Substitutions in a nanobody modelled against a Micromonosporaceae ferredoxin domain protein

The starting design was a 124-residue nanobody (VHH), set against a (2Fe-2S) ferredoxin domain-containing protein from Micromonosporaceae. All structures and binding effects were computed rather than measured, and may be mistaken.

Target sequence: MTDAPPPDVPAVLVCRGCCCGTVAKHPDTDHEAHLARLHRAQEAGELTVRVTDCLNNCDNSNTVVVRPSTAGRRLGGRVTWFGEVLDTGLVEELVSWTAAGGPGAARLPARLADRRQEAPSDRTVAPGE

Starting nanobody: QVQLVESGGGLVQPGGSLRLSCAASGFTDSSFAMGWFRQDPGKEREFVAALSWSGGSTAYADSVKGRFTISRDNAKNTLYLQMNNPKPEDTAVYYCARGLFDTPDPEDDVYYYWGQGTQVTVSS

Computed backbone of the complex, before any changes:
């Protein structure tokens, strides 16, 4: 009852399961620095960030998913999936794009657009699967 | 291993009640939306109800408002759907689903994790 509503900013979901964020698969990527940069943007009120379990997108690791703000959705923004987010420059562009309003509200930079992909198939997660 | 396990389905008479349960396990974060969808054979899944696990906000399909209530038990990591005054058109397989974000409206989230479903049959 006493919690303030979250700010109306894009939400960023970072995959850190299976192959995303691992040195074994991506030894040249500073995975912790990428996550730390996103957390600093959250502290500045520019986005929210959460780490999630495997998104079954290992062919395109590292995966990042961005949900538009409410305002961005009203402008036509949609949840946007990115794969192969493996260099610091792409993370800086992601932060700048989300801080400027993200999906629907800001132009997607060309290098980040090159990493855009279709959502993978959803998962059935029942016993015996 | 992440799991969603539905239970509580079965046969119910119109005007009765039934409570569905969905036990969640293996997830590392509690800041998700969780909800119920239903599906008739040969049709697409239809949204029923969802809640934000951490924030407590809810969303309901218009067809179930006032009759169904979604709730949770944090200690058991269990989501519930209380189905009061069910109608024959509520007959379906009911699926528990968990979103990638903590926004219950299905247009604002991606419901990515699914259980295998539990059958609810409302006799005429």
């Amino acid at each position: 009852m006493t919690d303030a509503p979250p700010p109306d900013v894009p939400a960023v979901l970072v995959c850190r399961g299976c192959c995303c964020g691992t040195v074994a698969k991506h030894p040249d990527t500073d995975h912790e620095a990428h996550l730390a940069r996103l957390h600093r943007a959250q502290e500045a009120g520019e986005l929210t960030v959460r780490v999630t379990d495997c998104l079954n997108n290992c062919d395109n690791s590292n995966t990042v998913v961005v949900r538009p703000s409410t305002a961005g959705r009203r402008l036509g923004g949609r949840v946007t999936w990115f794969g192969e987010v493996l260099d610091t420059g792409l993370v800086e562009e992601l932060v700048s794009w989300t801080a400027a309003g993200g999906p629907g509200a800001a132009r997607l930079p060309a290098r980040l657009a090159d990493r855009r992909q279709e959502a993978p198939s959803d998962r059935t997660v029942a016993p015996g699967e | 291993q992440v799991q969603l396990v539905e239970s509580g389905g079965g046969l119910v008479q119109p005007g009765g009640s039934l409570r569905l349960s969905c036990a969640a396990s293996g997830f590392t974060d509690s800041s998700f939306a969780m909800g119920w969808f239903r599906q008739d054979p040969g049709k697409e899944r239809e949204f029923v109800a969802a809640l934000s696990w951490s924030g407590g906000s809810t969303a309901y399909a218009d067809s179930v408002k006032g009759r169904f209530t979604i709730s949770r038990d944090n200690a058991k990591n269990t989501l519930y759907l209380q189905m009061n005054n069910p109608k024959p058109e509520d007959t379906a397989v009911y699926y528990c689903a968990r979103g990638l974000f903590d926004t219950p409206d299905p247009e604002d989230d991606v419901y990515y994790y699914w259980g295998q479903g539990t059958q609810v049959t409302v006799s005429s």

Residues are numbered sequentially along each chain, not by an antibody scheme. In the starting model, CDR3 rested Leu100 and Phe101 on a hydrophobic patch of the target's strands, while Glu107 and Asp108 paired with helical target Arg73. CDR1 met target Arg50 and Asp53. Binder residues 112 to 114 and the framework lay along the target's C-terminal tail. Each round was compared with the parent sequence, the best design up to that point.

Round 1 tested Phe101Ser in CDR3, where the ring had lain against target Ala11, Leu13, Val65 and Arg67. In its presence, predicted binding appeared greatly diminished. The variant could not be placed reliably, probably because a small polar serine cannot cover that hydrophobic surface.

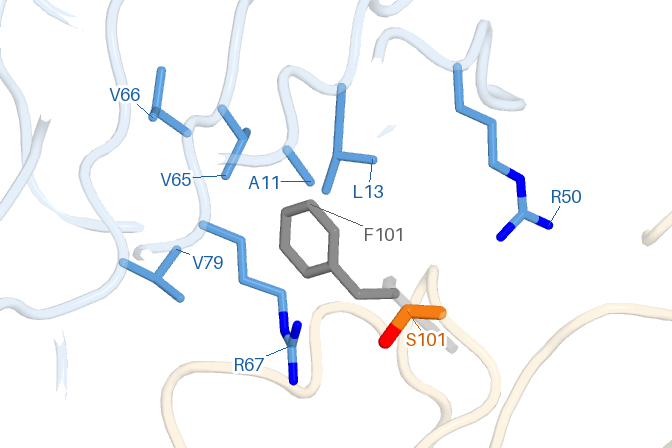
Phe101Ser near target Ala11, Leu13, Val65 and Arg67, with the old side chain gray, the new one orange and target residues blue. Dashes in these pictures mark polar contacts in a single prediction; the text goes by what most predictions agree on, which may be fewer bonds.

Round 2 made the CDR3 substitution Asp108Asn, removing a charge that had paired with target Arg73. The modelled hold was neither tighter nor looser, and the parent was kept. Asparagine only grazed target Arg67 and Arg73, suggesting that the salt bridge was dispensable in this pose.

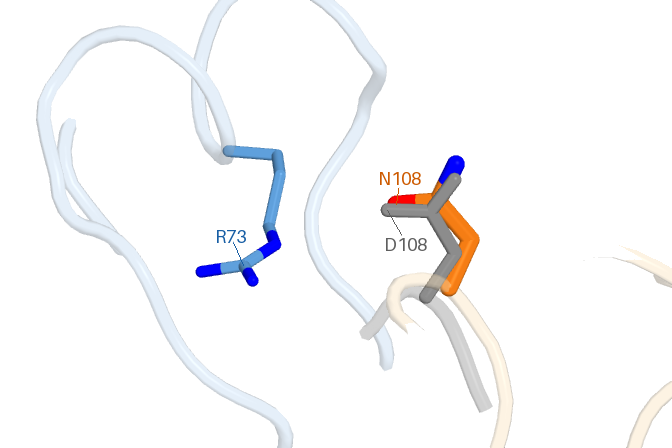
Asp108Asn beside target Arg73.

Round 3 combined Phe32Gln/Tyr111Gly/Tyr112Ser. Phe32 in CDR1 had made no lasting contact, and Tyr111 in CDR3 had brushed target Asp122. Tyr112 had lain against target Leu55, Asp122 and Arg123, hydrogen bonding to the Leu55 and Arg123 backbones. With these substitutions, predicted affinity fell. Gln32 skimmed target Arg50, positions 111 and 112 disengaged, and the pose shifted, costing framework contacts with the tail. Losing Tyr112 was a plausible cause, though it was not isolated.

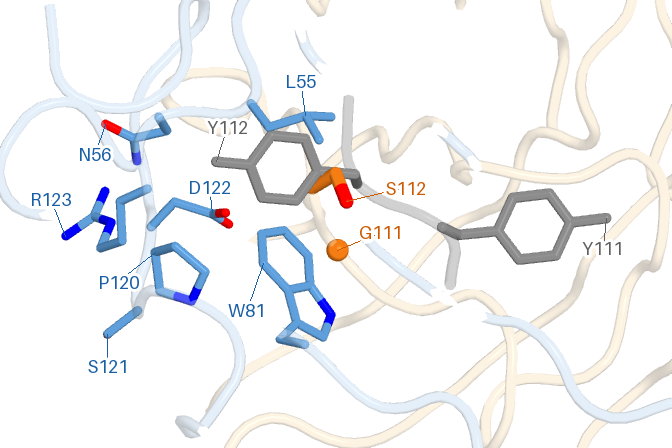
Tyr112Ser and Tyr111Gly near target Leu55, Asp122 and Arg123.

Round 4 introduced Asp29Asn/Tyr111Pro/Tyr112Ala, replacing the same tyrosines and a CDR1 aspartate that had formed a salt bridge with target Arg50. Afterward, computed affinity was much lower. No dependable pose emerged. Lost aromatic bulk, lost charge or a backbone restricted by proline could each have contributed.

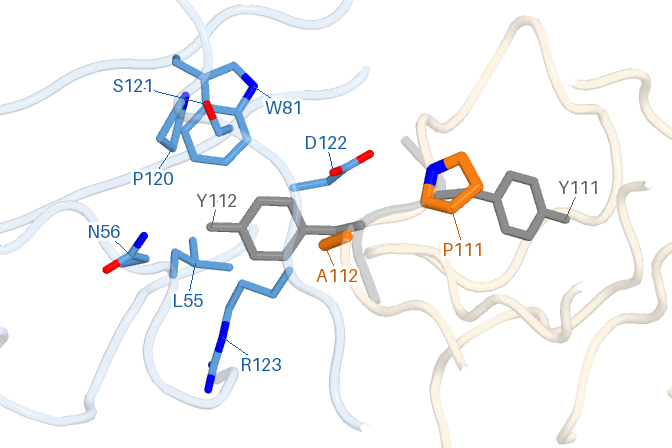
Tyr112Ala and Tyr111Pro, laid onto the parent's pose, near target Leu55, Asp122 and Arg123.

Round 5 tested Tyr113Asp in CDR3, whose tyrosine had rested on target Arg123 and Val125. Engagement was predicted to be preserved, and the parent stayed. Aspartate formed a salt bridge with Arg123, perhaps offsetting the lost ring and a lost backbone hydrogen bond between binder Leu4 and target Val125.

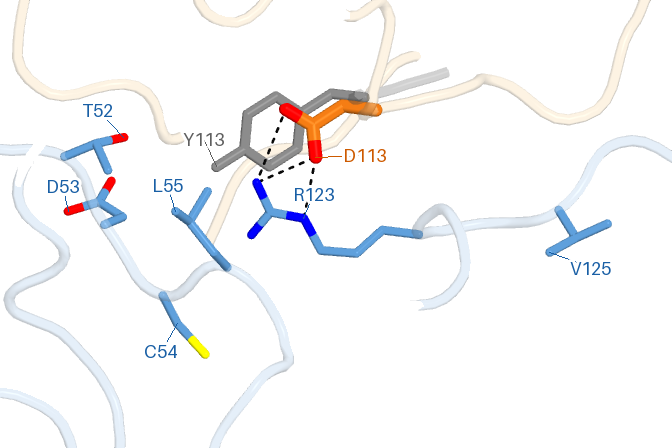
Tyr113Asp near target Arg123 and Val125.

Round 6 made Leu100Met, at a CDR3 position nestled against target Leu13, Leu55 and Trp81. In silico, affinity declined relative to the parent. The variant's placement was uncertain. Methionine is also hydrophobic, so the site may prefer leucine's compact, branched shape.

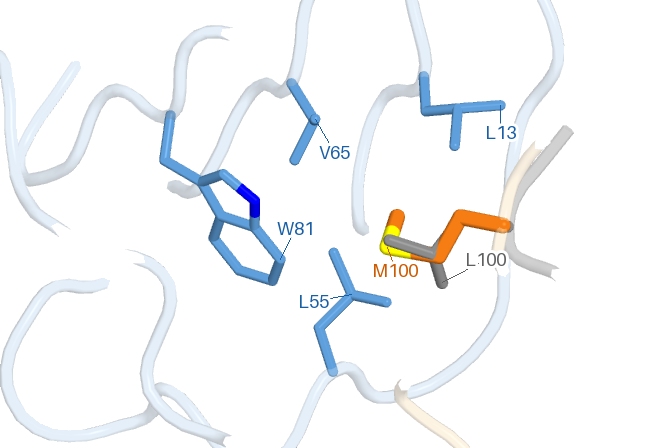
Leu100Met among target Leu13, Leu55, Val65 and Trp81.

Round 7 tested Ser31Pro in CDR1, where serine had leaned on target Arg50. In the presence of proline, predicted binding appeared enhanced, and the variant became the parent. Pro31 itself only grazed Arg50, but binder Asp29 gained a hydrogen bond to target Thr52. Proline may have stiffened the loop in a useful shape, outweighing the approach of binder Arg98 to the like-charged Arg50.

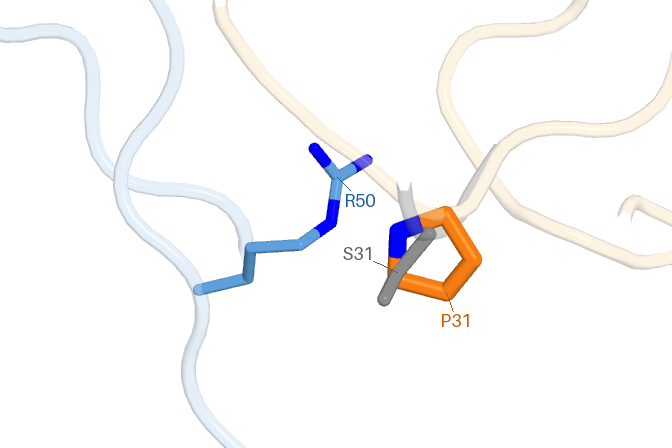
Ser31Pro beside target Arg50.

Round 8 introduced Tyr111Asn, replacing a ring that had made only glancing contact with target Asp122. The modelled hold became much looser. Asn111 made no persistent contact, and the binder's N-terminal framework lost contacts with target Val125 and Pro127, although CDR3 gained some elsewhere. The tyrosine's own contacts did not explain the loss; it may have supported the loop's conformation.

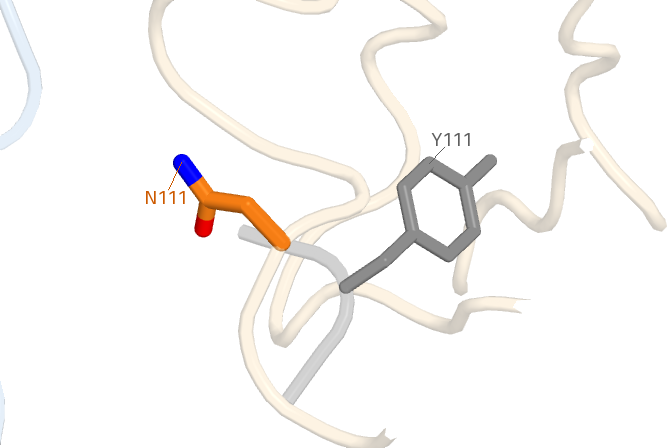
Tyr111Asn, with no target residue close enough to be drawn.

Round 9 combined Thr28Lys/Arg98Asn/Asp108Val. Thr28 in CDR1 had brushed target Asp53, Arg98 in CDR3 had sat near target Arg50, and Asp108 had paired with target Arg73. With these substitutions, predicted affinity fell sharply. No reliable pose was found, and the cause could not be assigned. Any relief of repulsion from removing Arg98 was apparently insufficient.

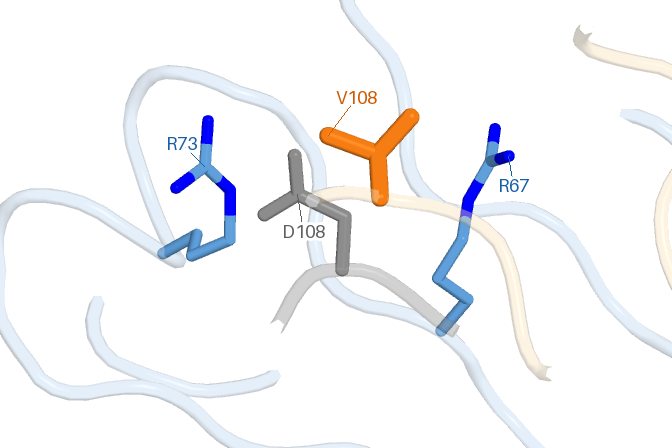
Asp108Val near target Arg67 and Arg73.

Round 10 tested Val110Glu in CDR3, where valine had touched target Val79. After this substitution, computed affinity was higher, and it was carried forward. Glutamate formed salt bridges with target Arg67 and Arg73, as did binder Asp105. The pose shifted, and the binder's N-terminal framework lost contacts with target Val125. Better charge matching with the arginine cluster probably more than compensated.

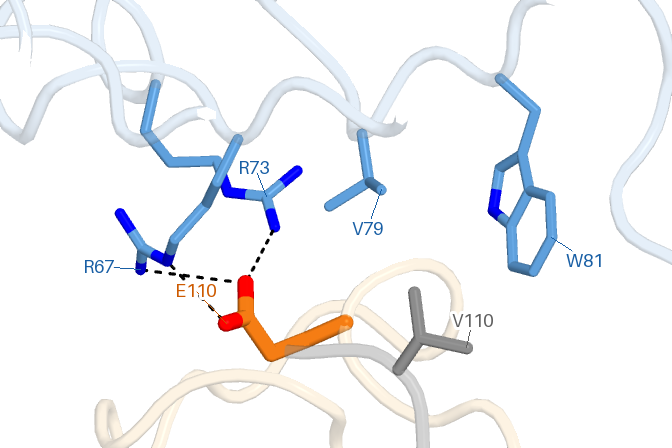
Val110Glu near target Arg67, Arg73, Val79 and Trp81.

Round 11 tested Asp108Val alone, the aspartate now being paired with target Arg78. Engagement was predicted to be impaired. Valine found no steady partner. Since asparagine had been tolerated earlier, either the charge mattered more in the new pose or this position needed a polar side chain.

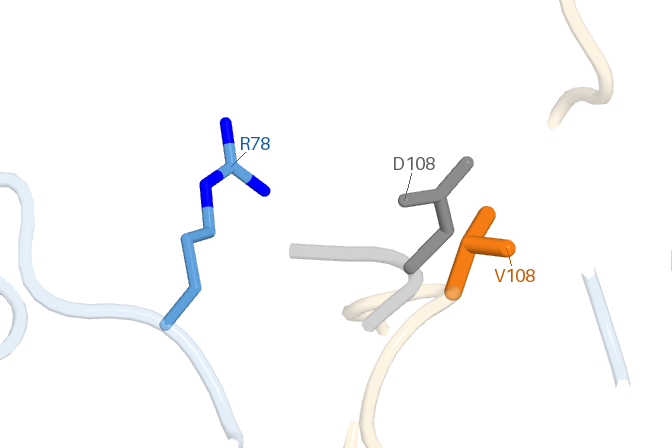
Asp108Val beside target Arg78.

Round 12 combined Asp29Ser/Gly55Ser/Thr103Val. Binder Asp29 by now had no lasting contact, nor had Gly55 in CDR2, while Thr103 in CDR3 lay against target Arg67. In silico, affinity improved over the parent, and all three substitutions were retained. Neither serine engaged the target, and Val103 still rested on Arg67. Valine may suit the aliphatic part of arginine, but the contacts did not explain the gain or single out a substitution.

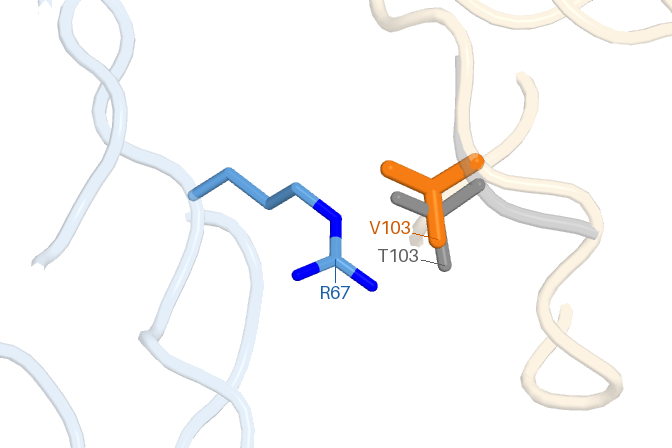
Thr103Val beside target Arg67.

Round 13 made Tyr112Phe. In this parent, the tyrosine lay against target Trp81, Ala119 and Pro120 and hydrogen bonded to the backbone of target Leu55. With phenylalanine present, predicted binding appeared diminished. The ring kept its packing but lost the hydrogen bond, pointing to the hydroxyl as the useful difference.

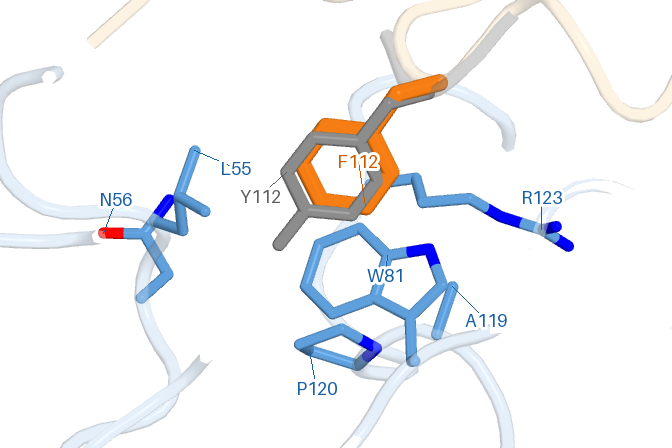
Tyr112Phe near target Leu55, Trp81, Ala119 and Pro120.

Round 14 tested Asp109Ser in CDR3. The aspartate had formed salt bridges with target Arg73 and Arg78 and a hydrogen bond to the backbone of target Val79. The modelled hold was looser. Serine only skimmed Arg78 and Val79, and binder Glu110 lost its bridge to Arg73. The carboxylate therefore seemed to help organize the surrounding charge network.

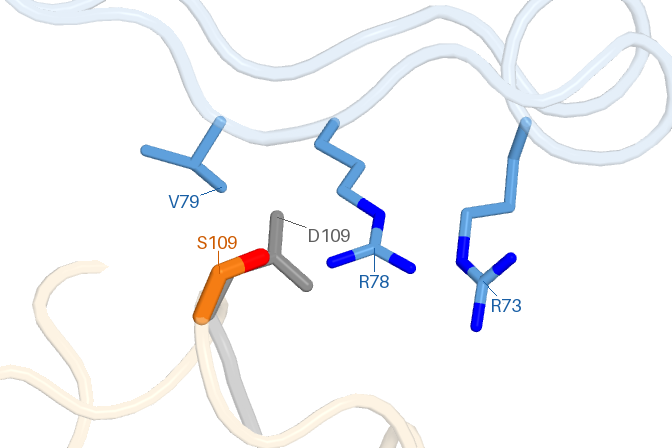
Asp109Ser near target Arg73, Arg78 and Val79.

Round 15 introduced Tyr113Asn, where tyrosine now only brushed target Leu55. With asparagine, predicted affinity fell steeply. Asn113 grazed target Ser121 and the pose shifted: CDR1 gained hydrogen bonds, but binder Leu100, Phe101 and Val103 lost contact with target Leu55, Val65 and Arg67, respectively. Tyrosine may have steadied CDR3 in this pose, whereas in the earlier one aspartate could compensate through target Arg123.

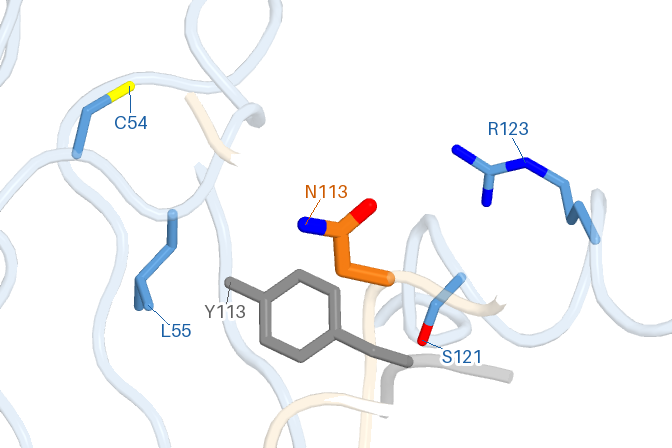
Tyr113Asn near target Leu55, Ser121 and Arg123.

Round 16 combined Pro31Met/Val103Ile/Asp105Asn. Pro31 had rested on target Arg50, Val103 on target Arg67, and Asp105 in CDR3 had paired with target Arg67 and Arg73. Afterward, computed affinity was far lower. All three new side chains made only marginal contact. The lost salt bridges were a likely contributor, but could not be separated from the other changes.

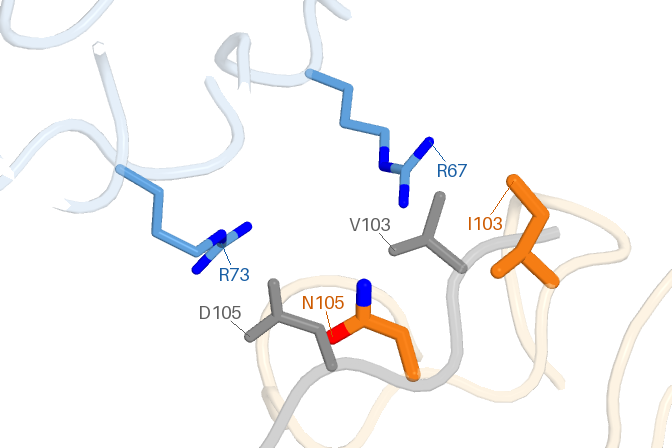
Asp105Asn and Val103Ile near target Arg67 and Arg73.

The best design overall came from round 12 and carried Asp29Ser/Ser31Pro/Gly55Ser/Thr103Val/Val110Glu. It was predicted to bind far better than the starting design, with a confidently modelled interface.

Final nanobody: QVQLVESGGGLVQPGGSLRLSCAASGFTSSPFAMGWFRQDPGKEREFVAALSWSSGSTAYADSVKGRFTISRDNAKNTLYLQMNNPKPEDTAVYYCARGLFDVPDPEDDEYYYWGQGTQVTVSS

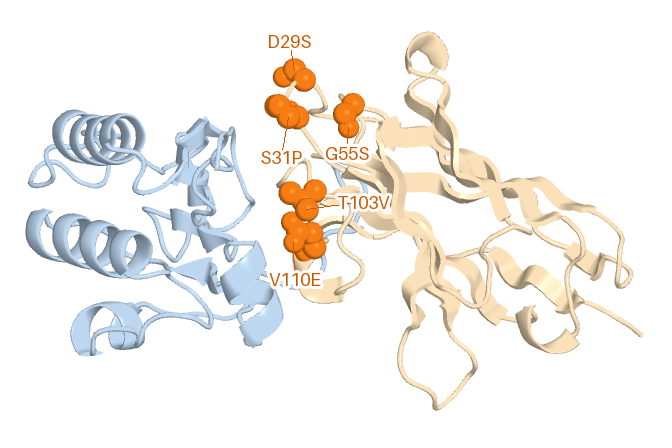
The final complex, with the target pale blue, the binder pale orange and side chains that differ from the start as orange spheres.

Overall, the predictions favored a CDR3 with hydrophobic anchors beside an acidic stretch. Branched Leu100 and aromatic Phe101 together covered target Ala11, Leu13, Leu55, Val65 and Trp81. Binder position 112 favored tyrosine, with its ring against target Trp81, Ala119 and Pro120 and its hydroxyl available to the target's Leu55 backbone. Binder Asp105, Glu107, Asp108, Asp109 and Glu110 matched the cluster of target Arg67, Arg73 and Arg78, with single substitutions supporting the last three. Proline was favored at binder position 31, beside target Arg50, and valine at 103 was compatible with target Arg67.

The predictions argued against shrinking Phe101, exchanging Leu100 for methionine, removing the Tyr112 hydroxyl or neutralizing the acidic stretch once it engaged the arginine cluster. They also disfavored asparagine in place of binder Tyr111 or Tyr113, even where those rings scarcely met the target. Framework contact with the target's tail, by contrast, could be traded for better charge pairing.